# Tuning a minibinder against the Halorhodospira Hpt protein

The target is the Hpt protein from Halorhodospira: MSDRPVIDLEELLDNIGRDEQLADMLLERIQQDLPVRLATLRDALDRGDPEAAHQVSHPIKGALASVRAVEARECARNLDDAARTGDLATARACLPGLEQAAERLEAAIKARRARTS

The starting binder, our first reference, is: KNYLPKKIDLSKFKSIDDLILFLLAEYYRAFREVEEKGEDFEEVKKQAEEQLEEVGKDPKFKKVAEELKKALEEVKGNLKEAFKKLLDVYFSQ

In silico complex, binder last:
């Protein structure tokens, strides 16, 4: 049994006064923004531009931490740390895991929306 | 009517992100109440700006308090627009 949820929803809710409508609005904003930001990140890494990659990955890390996306924020943190120090090889190696975690996050958001609609 | 406390115990927030999420929750609930009851949306804006003035006295939170105050000035008196502007500040951090 997995001991890591895709979203630590209880921690998110506790931090925002347990307002479920607000949690859903935050999750919806991530669902809308993340694909574009990941595409920009991929382009920066493809170009071999670690500073551009860091400029994109740092706010991605913050946004994922904010919605308590457990796996995705860890992946973003690792990628951002590598990009910040110019380690392109490590940053590129982190990208597939981040993209996979983002897909699981999107699925979790959709599943929650279906249950609460 | 008081929708928001003027002072917040800032010592309980470990990060700027946690403070911003807390403020978003407070403001969302206040704006929702005003919209549902047909009360004065501008009063919530005023109280939020006063609260942010107190928050901004702490150097750790001064920049984000100023950004949130600026976003509130752009709010046009409906809940959807108010919240969109506040979320923009949050996801830019």
């Amino acid at each position: 049994m997995s001991d890591r949820p895709v979203i630590d929803l209880e921690e998110l809710l506790d931090n925002i006064g347990r307002d479920e409508q607000l949690a859903d609005m935050l999750l919806e904003r991530i669902q809308q923004d993340l694909p574009v930001r990941l595409a920009t990140l991929r382009d920066a890494l493809d170009r071999g531009d670690p500073e551009a990659a860091h400029q994109v990955s740092h706010p991605i890390k913050g946004a994922l931490a904010s919605v308590r996306a457990v796996e995705a924020r860890e992946c973003a943190r690792n990628l951002d740390d590598a990009a910040r120090t110019g380690d392109l090889a490590t940053a590129r190696a982190c990208l597939p895991g981040l993209e996979q975690a983002a897909e699981r996050l999107e699925a979790a958001i959709k599943a929650r929306r279906a249950r609460t609609s | 009517k008081n929708y928001l406390p003027k002072k917040i115990d800032l010592s309980k927030f470990k990060s700027i992100d946690d403070l911003i999420l807390f403020l978003l929750a407070e403001y969302y609930r206040a704006f929702r109440e005003v919209e549902e009851k047909g009360e004065d949306f501008e009063e919530v804006k005023k109280q939020a700006e006063e609260q942010l003035e107190e928050v901004g006295k702490d150097p750790k939170f001064k920049k984000v308090a100023e950004e949130l105050k600026k976003a509130l000035e752009e709010v046009k008196g409906n809940l959807k627009e108010a919240f969109k502007k506040l979320l923009d500040v949050y996801f830019s951090q």

Every structure and every effect on binding below is a computer prediction, not a measurement.

## Helix 1 near the target's Ser66 and Arg68

Binder Asp18 forms a salt bridge with target Arg68. Does the swap D18P make the association less stable? No, predicted stability is about the same. Proline has no steady contact with the target, which suggests that this salt bridge is dispensable.

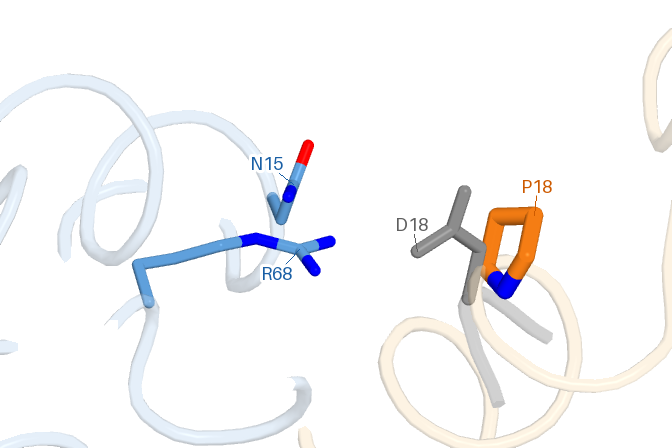
D18P beside target Asn15 and Arg68, with the old side chain in gray, the new one in orange and target residues in blue. The close-ups each come from a single predicted structure, whose polar contacts are dashed; the text follows the consensus of the predictions, so the two can differ.

Binder Leu21 rests against target Ile16, Leu26 and Ser66. Is binding preserved, improved or reduced by L21I? It is predicted to be preserved. Isoleucine keeps Leu26 and Ser66 but loses Ile16, while binder Tyr90 gains a hydrogen bond to the backbone of target Gly62. Either hydrophobic shape seems to fit.

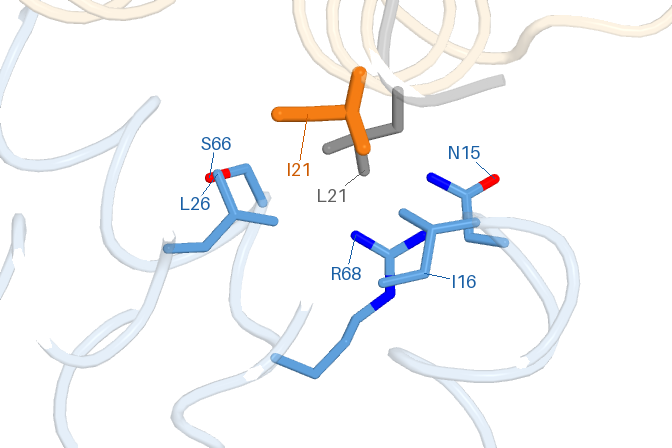
L21I among target Asn15, Ile16, Leu26, Ser66 and Arg68.

Binder Asp17 only grazes target Gly62 and Ser66. Does D17M enhance affinity, reduce it or leave it alone? The computed effect is neutral. Methionine stays just as peripheral, probably too little engaged for its chemistry to matter.

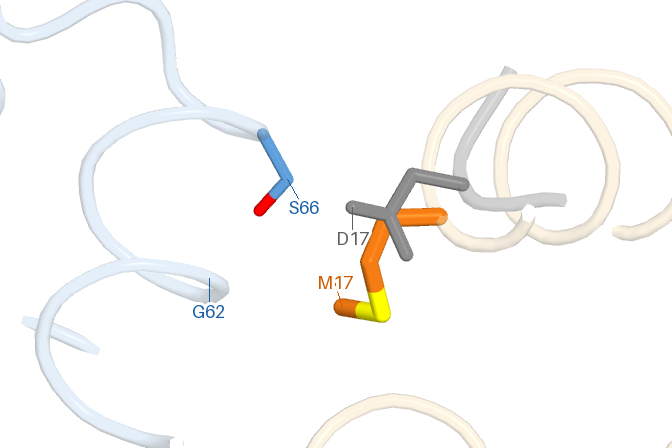
D17M near target Gly62 and Ser66.

## Helix 4 and the charged contacts

Binder Phe91 lies against target Leu26, Arg29, Ile30 and Ala63. What does F91G do to the strength of the complex? Nothing notable, in the prediction. Glycine merely brushes target Pro59, but binder Phe83 picks up target Leu26, and binder Arg29 and Tyr90 gain hydrogen bonds to the target's backbone. These may make up for the missing ring.

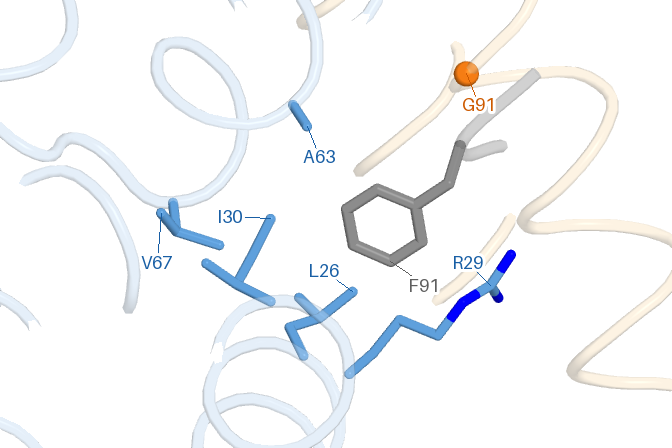
F91G with target Leu26, Arg29, Ile30, Ala63 and Val67.

Binder Arg32 makes a salt bridge to target Asp19 and a hydrogen bond to Gln21, while binder Asp88 pairs with target Arg29. Would R32Y with D88T impair recognition? Yes, predicted recognition suffers. The mutant cannot be placed reliably on the target. Losing both charge pairs is a plausible cause, though the two swaps cannot be separated here.

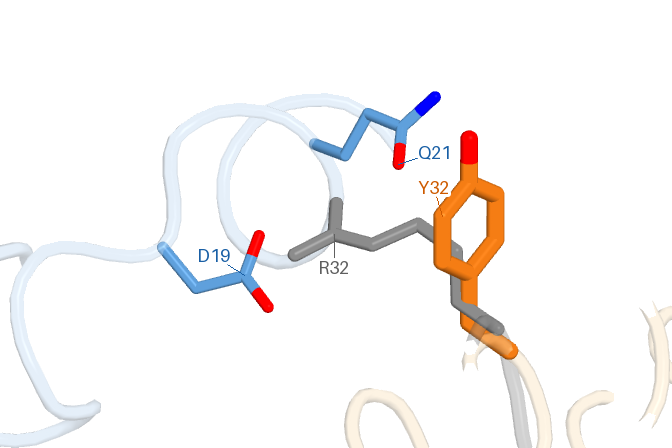
R32Y beside target Asp19 and Gln21.

Binder Asp17 skims target Gly62 and Ser66, and binder Leu87 skims target Leu26 and Arg29. Is the binder improved by D17V with L87F? It appears not; modelled binding holds level. Valine settles against Ser66 and phenylalanine against Leu26 and Arg29, so closer packing alone seems insufficient.

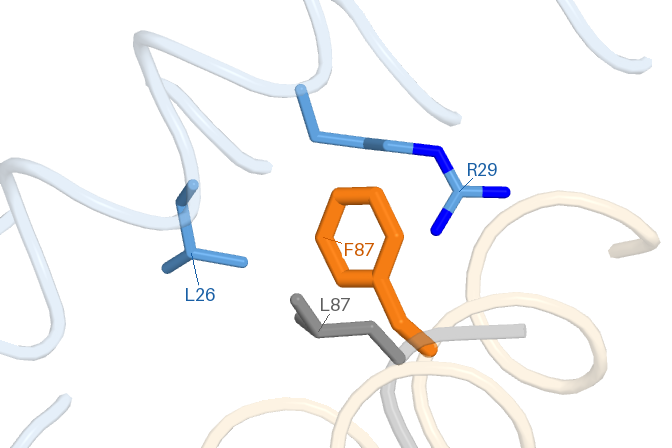
L87F facing target Leu26 and Arg29.

## Helix 1 along the target's Asn15 to Gln21

Binder Arg32 holds target Asp19 and Gln21. Does R32L on its own destabilize the association? Yes, the complex is predicted to be less stable, and its arrangement becomes uncertain. Leucine offers neither a charge nor a side-chain hydrogen bond, which this polar patch probably needs.

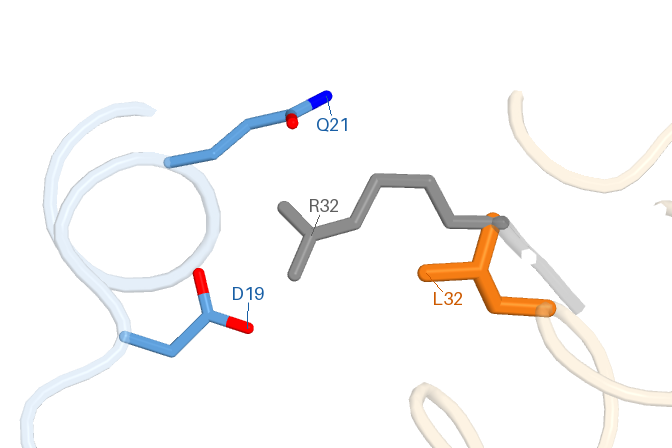
R32L beside target Asp19 and Gln21.

Binder Phe22 makes only glancing contact with target Asn15. Does binding hold, rise or fall after F22K? It is expected to hold. Lysine touches Asn15 just as lightly, so this edge position seems to tolerate very different chemistry.

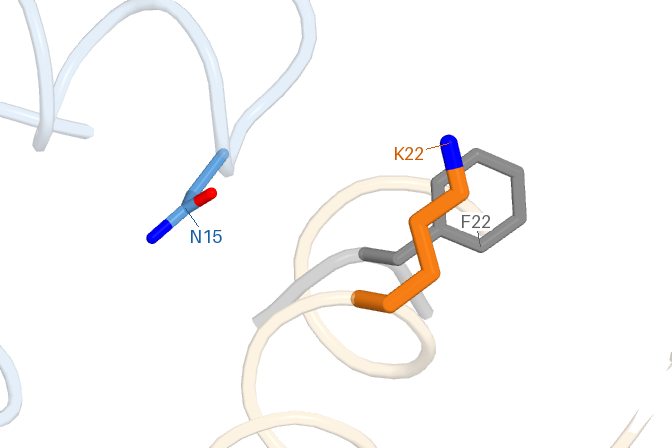
F22K near target Asn15.

The binder's Arg29 brushes target Ile16, Gly17 and Asp19, and its Arg32 bonds to Asp19 and Gln21. Is R29Y with R32Y affinity-enhancing, reducing or neutral? The pair reduces predicted affinity, and no dependable binding mode emerges. Either tyrosine could contribute, but the result for R32L points toward the loss of Arg32.

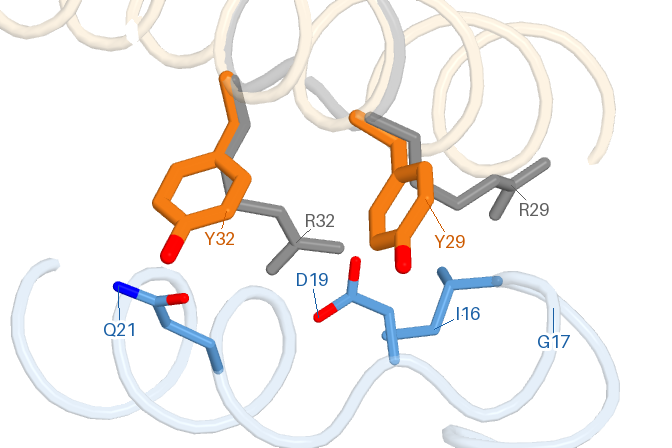
R29Y and R32Y laid onto the reference pose, with target Ile16, Gly17, Asp19 and Gln21.

What does R29K, at that same light contact with target Ile16, Gly17 and Asp19, do to the complex? Its computed strength hardly changes. Lysine still skirts Gly17 and Asp19, and keeping a positive charge near the aspartate may make it an easy substitute.

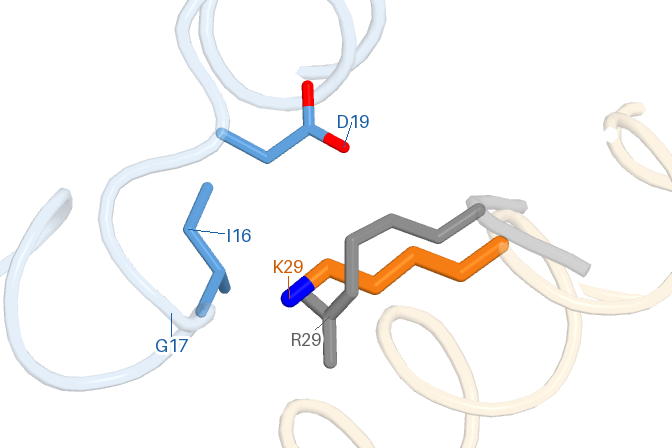
R29K near target Ile16, Gly17 and Asp19.

## The surface around the target's Leu26

Binder Leu87 sits just within reach of target Leu26 and Arg29. Is it true that L87D would impair recognition? It is, according to the prediction, which leaves the mutant's position unresolved. Aspartate might have paired with the arginine, but putting a short, charged side chain beside Leu26 probably costs more than it gains.

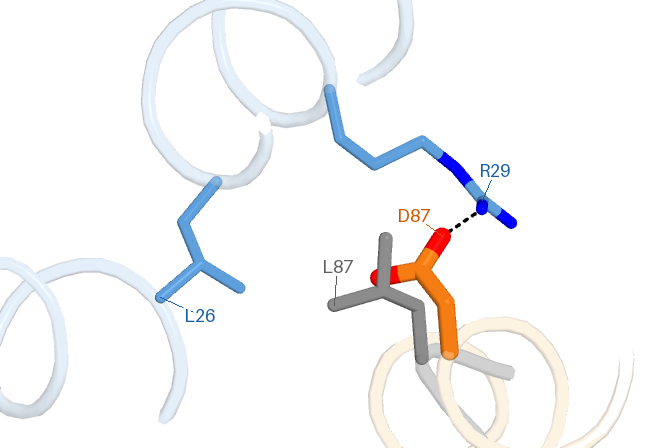
L87D facing target Leu26 and Arg29.

Binder Leu24 lightly touches target Leu22. Does L24F make a better binder? Apparently not; predicted binding is much the same. The ring presses against target Leu22 and Leu26, but binder Tyr28 loses its contact with target Asp19 and its hydrogen bond to Gln21. The gain and loss may cancel.

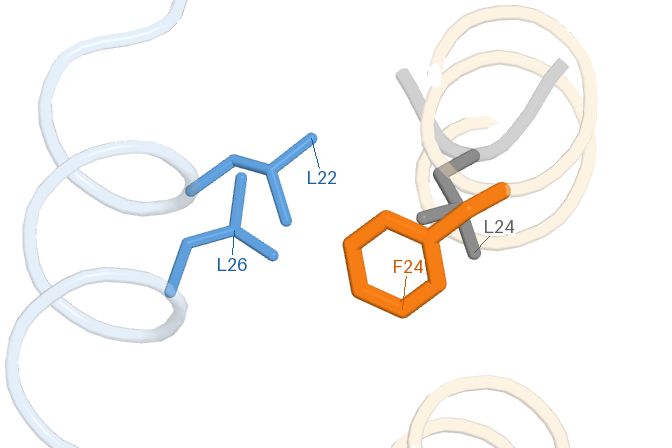
L24F with target Leu22 and Leu26.

Binder Phe91 covers target Leu26, Arg29, Ile30 and Ala63. Does F91I loosen the association? No, modelled stability is roughly unchanged. Isoleucine leans on target Pro59 instead, and binder Phe83 again reaches target Leu26. As with glycine, the interface seems able to adjust to a smaller, uncharged residue.

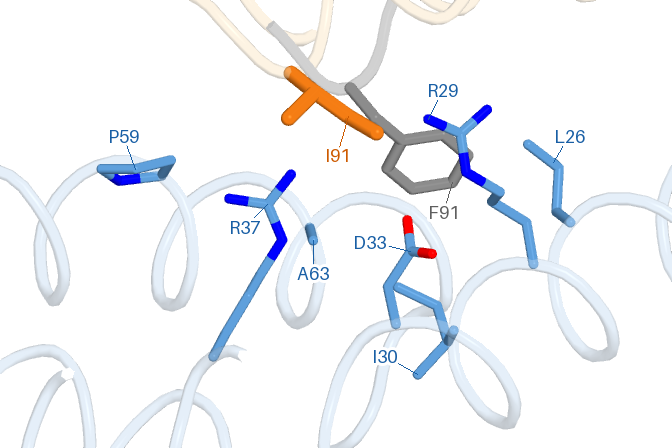
F91I with target residues including Leu26, Arg29, Ile30, Pro59 and Ala63.

The reference is still the starting binder, whose Leu87 scarcely meets target Leu26 and Arg29. Is binding preserved, improved or reduced following L87M? Predicted binding improves, and this mutant becomes the reference. Methionine packs against both residues, and binder Arg29 gains a hydrogen bond to the backbone of target Ile16. The mutant carrying Phe87 makes these contacts too, so they do not explain the gain by themselves. Methionine's flexible chain may simply fit more comfortably.

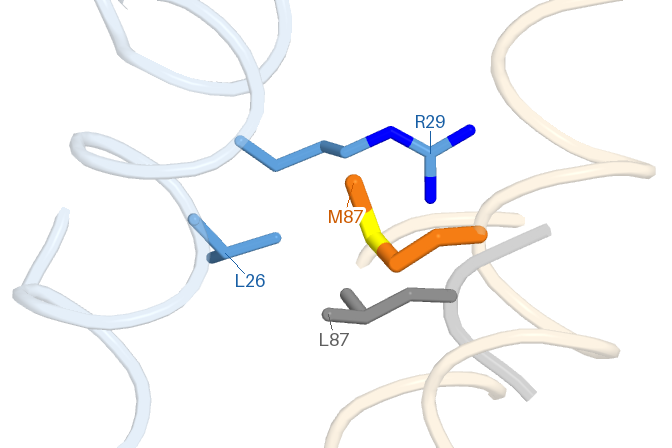
L87M facing target Leu26 and Arg29.

## Binder position 28 and helix 4

Binder Tyr28 now rests on target Leu22 and Met25, and binder Met87 on target Leu26 and Arg29. Does Y28E with M87R raise affinity, lower it or neither? It lowers predicted affinity sharply, leaving no trustworthy pose. Both swaps put charge against hydrophobic surface and near a like charge, target Asp19 for the glutamate and target Arg29 for the arginine. Either could be responsible.

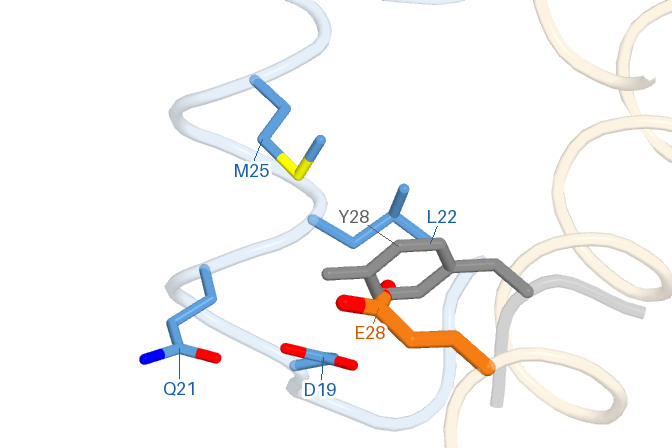
Y28E among target Asp19, Gln21, Leu22 and Met25.

While binder Tyr28 contacts target Leu22 and Met25, binder Tyr90 packs against target Ser66 and hydrogen-bonds to its side chain and backbone. What does Y28H with Y90L do to the complex? It strengthens it greatly in the prediction, and both swaps join the reference.

His28 hydrogen-bonds to target Asp19 and Gln21 and nestles against Gln21 and Leu22. Leu90 keeps the packing on Ser66 without the hydrogen bonds, and binder Met87 extends to target Met25. A compact polar ring plausibly suits the Asp19 and Gln21 patch, but neither swap is tested alone, so the credit belongs to the pair.

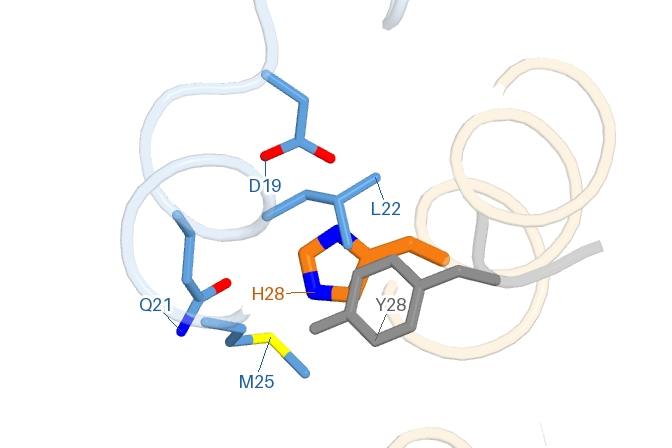
Y28H among target Asp19, Gln21, Leu22 and Met25.

## Beside the target's Val67 and Arg68

Binder Asp18 still forms its salt bridge with target Arg68. Would D18E impair recognition? No, predicted recognition improves, and the swap is carried forward. Glu18 only grazes Arg68, while binder Asp17 takes over the salt bridge and binder Leu21 trades target Ser66 for Asn15. The benefit may come from this local rearrangement more than from the glutamate's own contact.

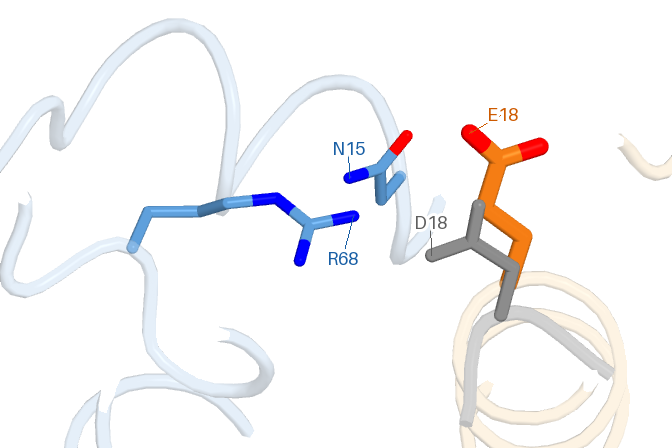
D18E beside target Asn15 and Arg68.

Binder Phe91 now sits against target Leu26, Arg29, Ile30, Ala63 and Val67. Is the binder improved by F91R? It appears not; predicted binding is far worse, with no clear docking arrangement. Glycine and isoleucine are tolerated here in the starting binder, so the likely problem is a bulky positive side chain entering a hydrophobic patch beside target Arg29.

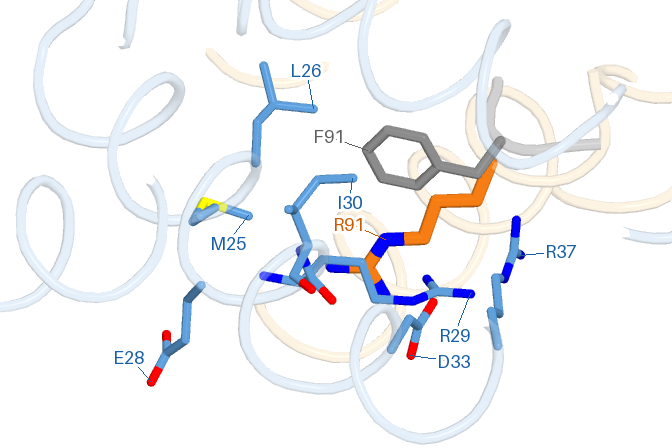
F91R laid onto the reference pose, with target residues including Leu26, Arg29, Ile30 and Arg37.

## What this target wants at the interface

The best design overall carries D18E, Y28H, L87M and Y90L, and is predicted to bind far better than the start, with a confidently modelled interface. Its sequence is: KNYLPKKIDLSKFKSIDELILFLLAEYHRAFREVEEKGEDFEEVKKQAEEQLEEVGKDPKFKKVAEELKKALEEVKGNLKEAFKKLMDVLFSQ

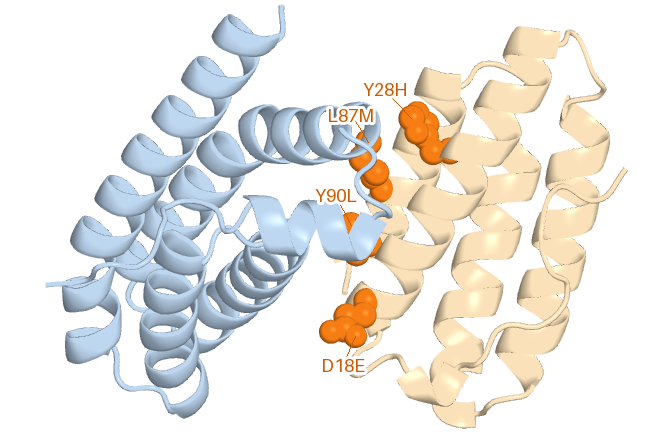
The whole final complex, with the target in pale blue, the binder in pale orange and side chains that differ from the start as orange spheres.

The predictions favor a hydrophobic center with polar contacts around it. On binder helix 1, Leu21 and Ala25 cover target Ile16. On helix 4, Phe83, Met87 and Phe91 spread across target Leu22, Met25, Leu26 and Ile30. Methionine is the preferred residue among those tried at 87, while 91 seems to accept smaller uncharged side chains.

Around that center, they favor His28 bonding to target Asp19, in combination with Leu90 against target Ser66. Acidic binder residues meet the target's arginines: Asp88 pairs with Arg29, and Asp17, with Glu18 beside it, pairs with Arg68. Binder Arg32 looks worth keeping because every mutant lacking it fares worse, although it is not among the final design's main contacts.

The predictions argue against charge on the hydrophobic surface, particularly aspartate at binder position 87, arginine at 91, and glutamate at 28 combined with arginine at 87.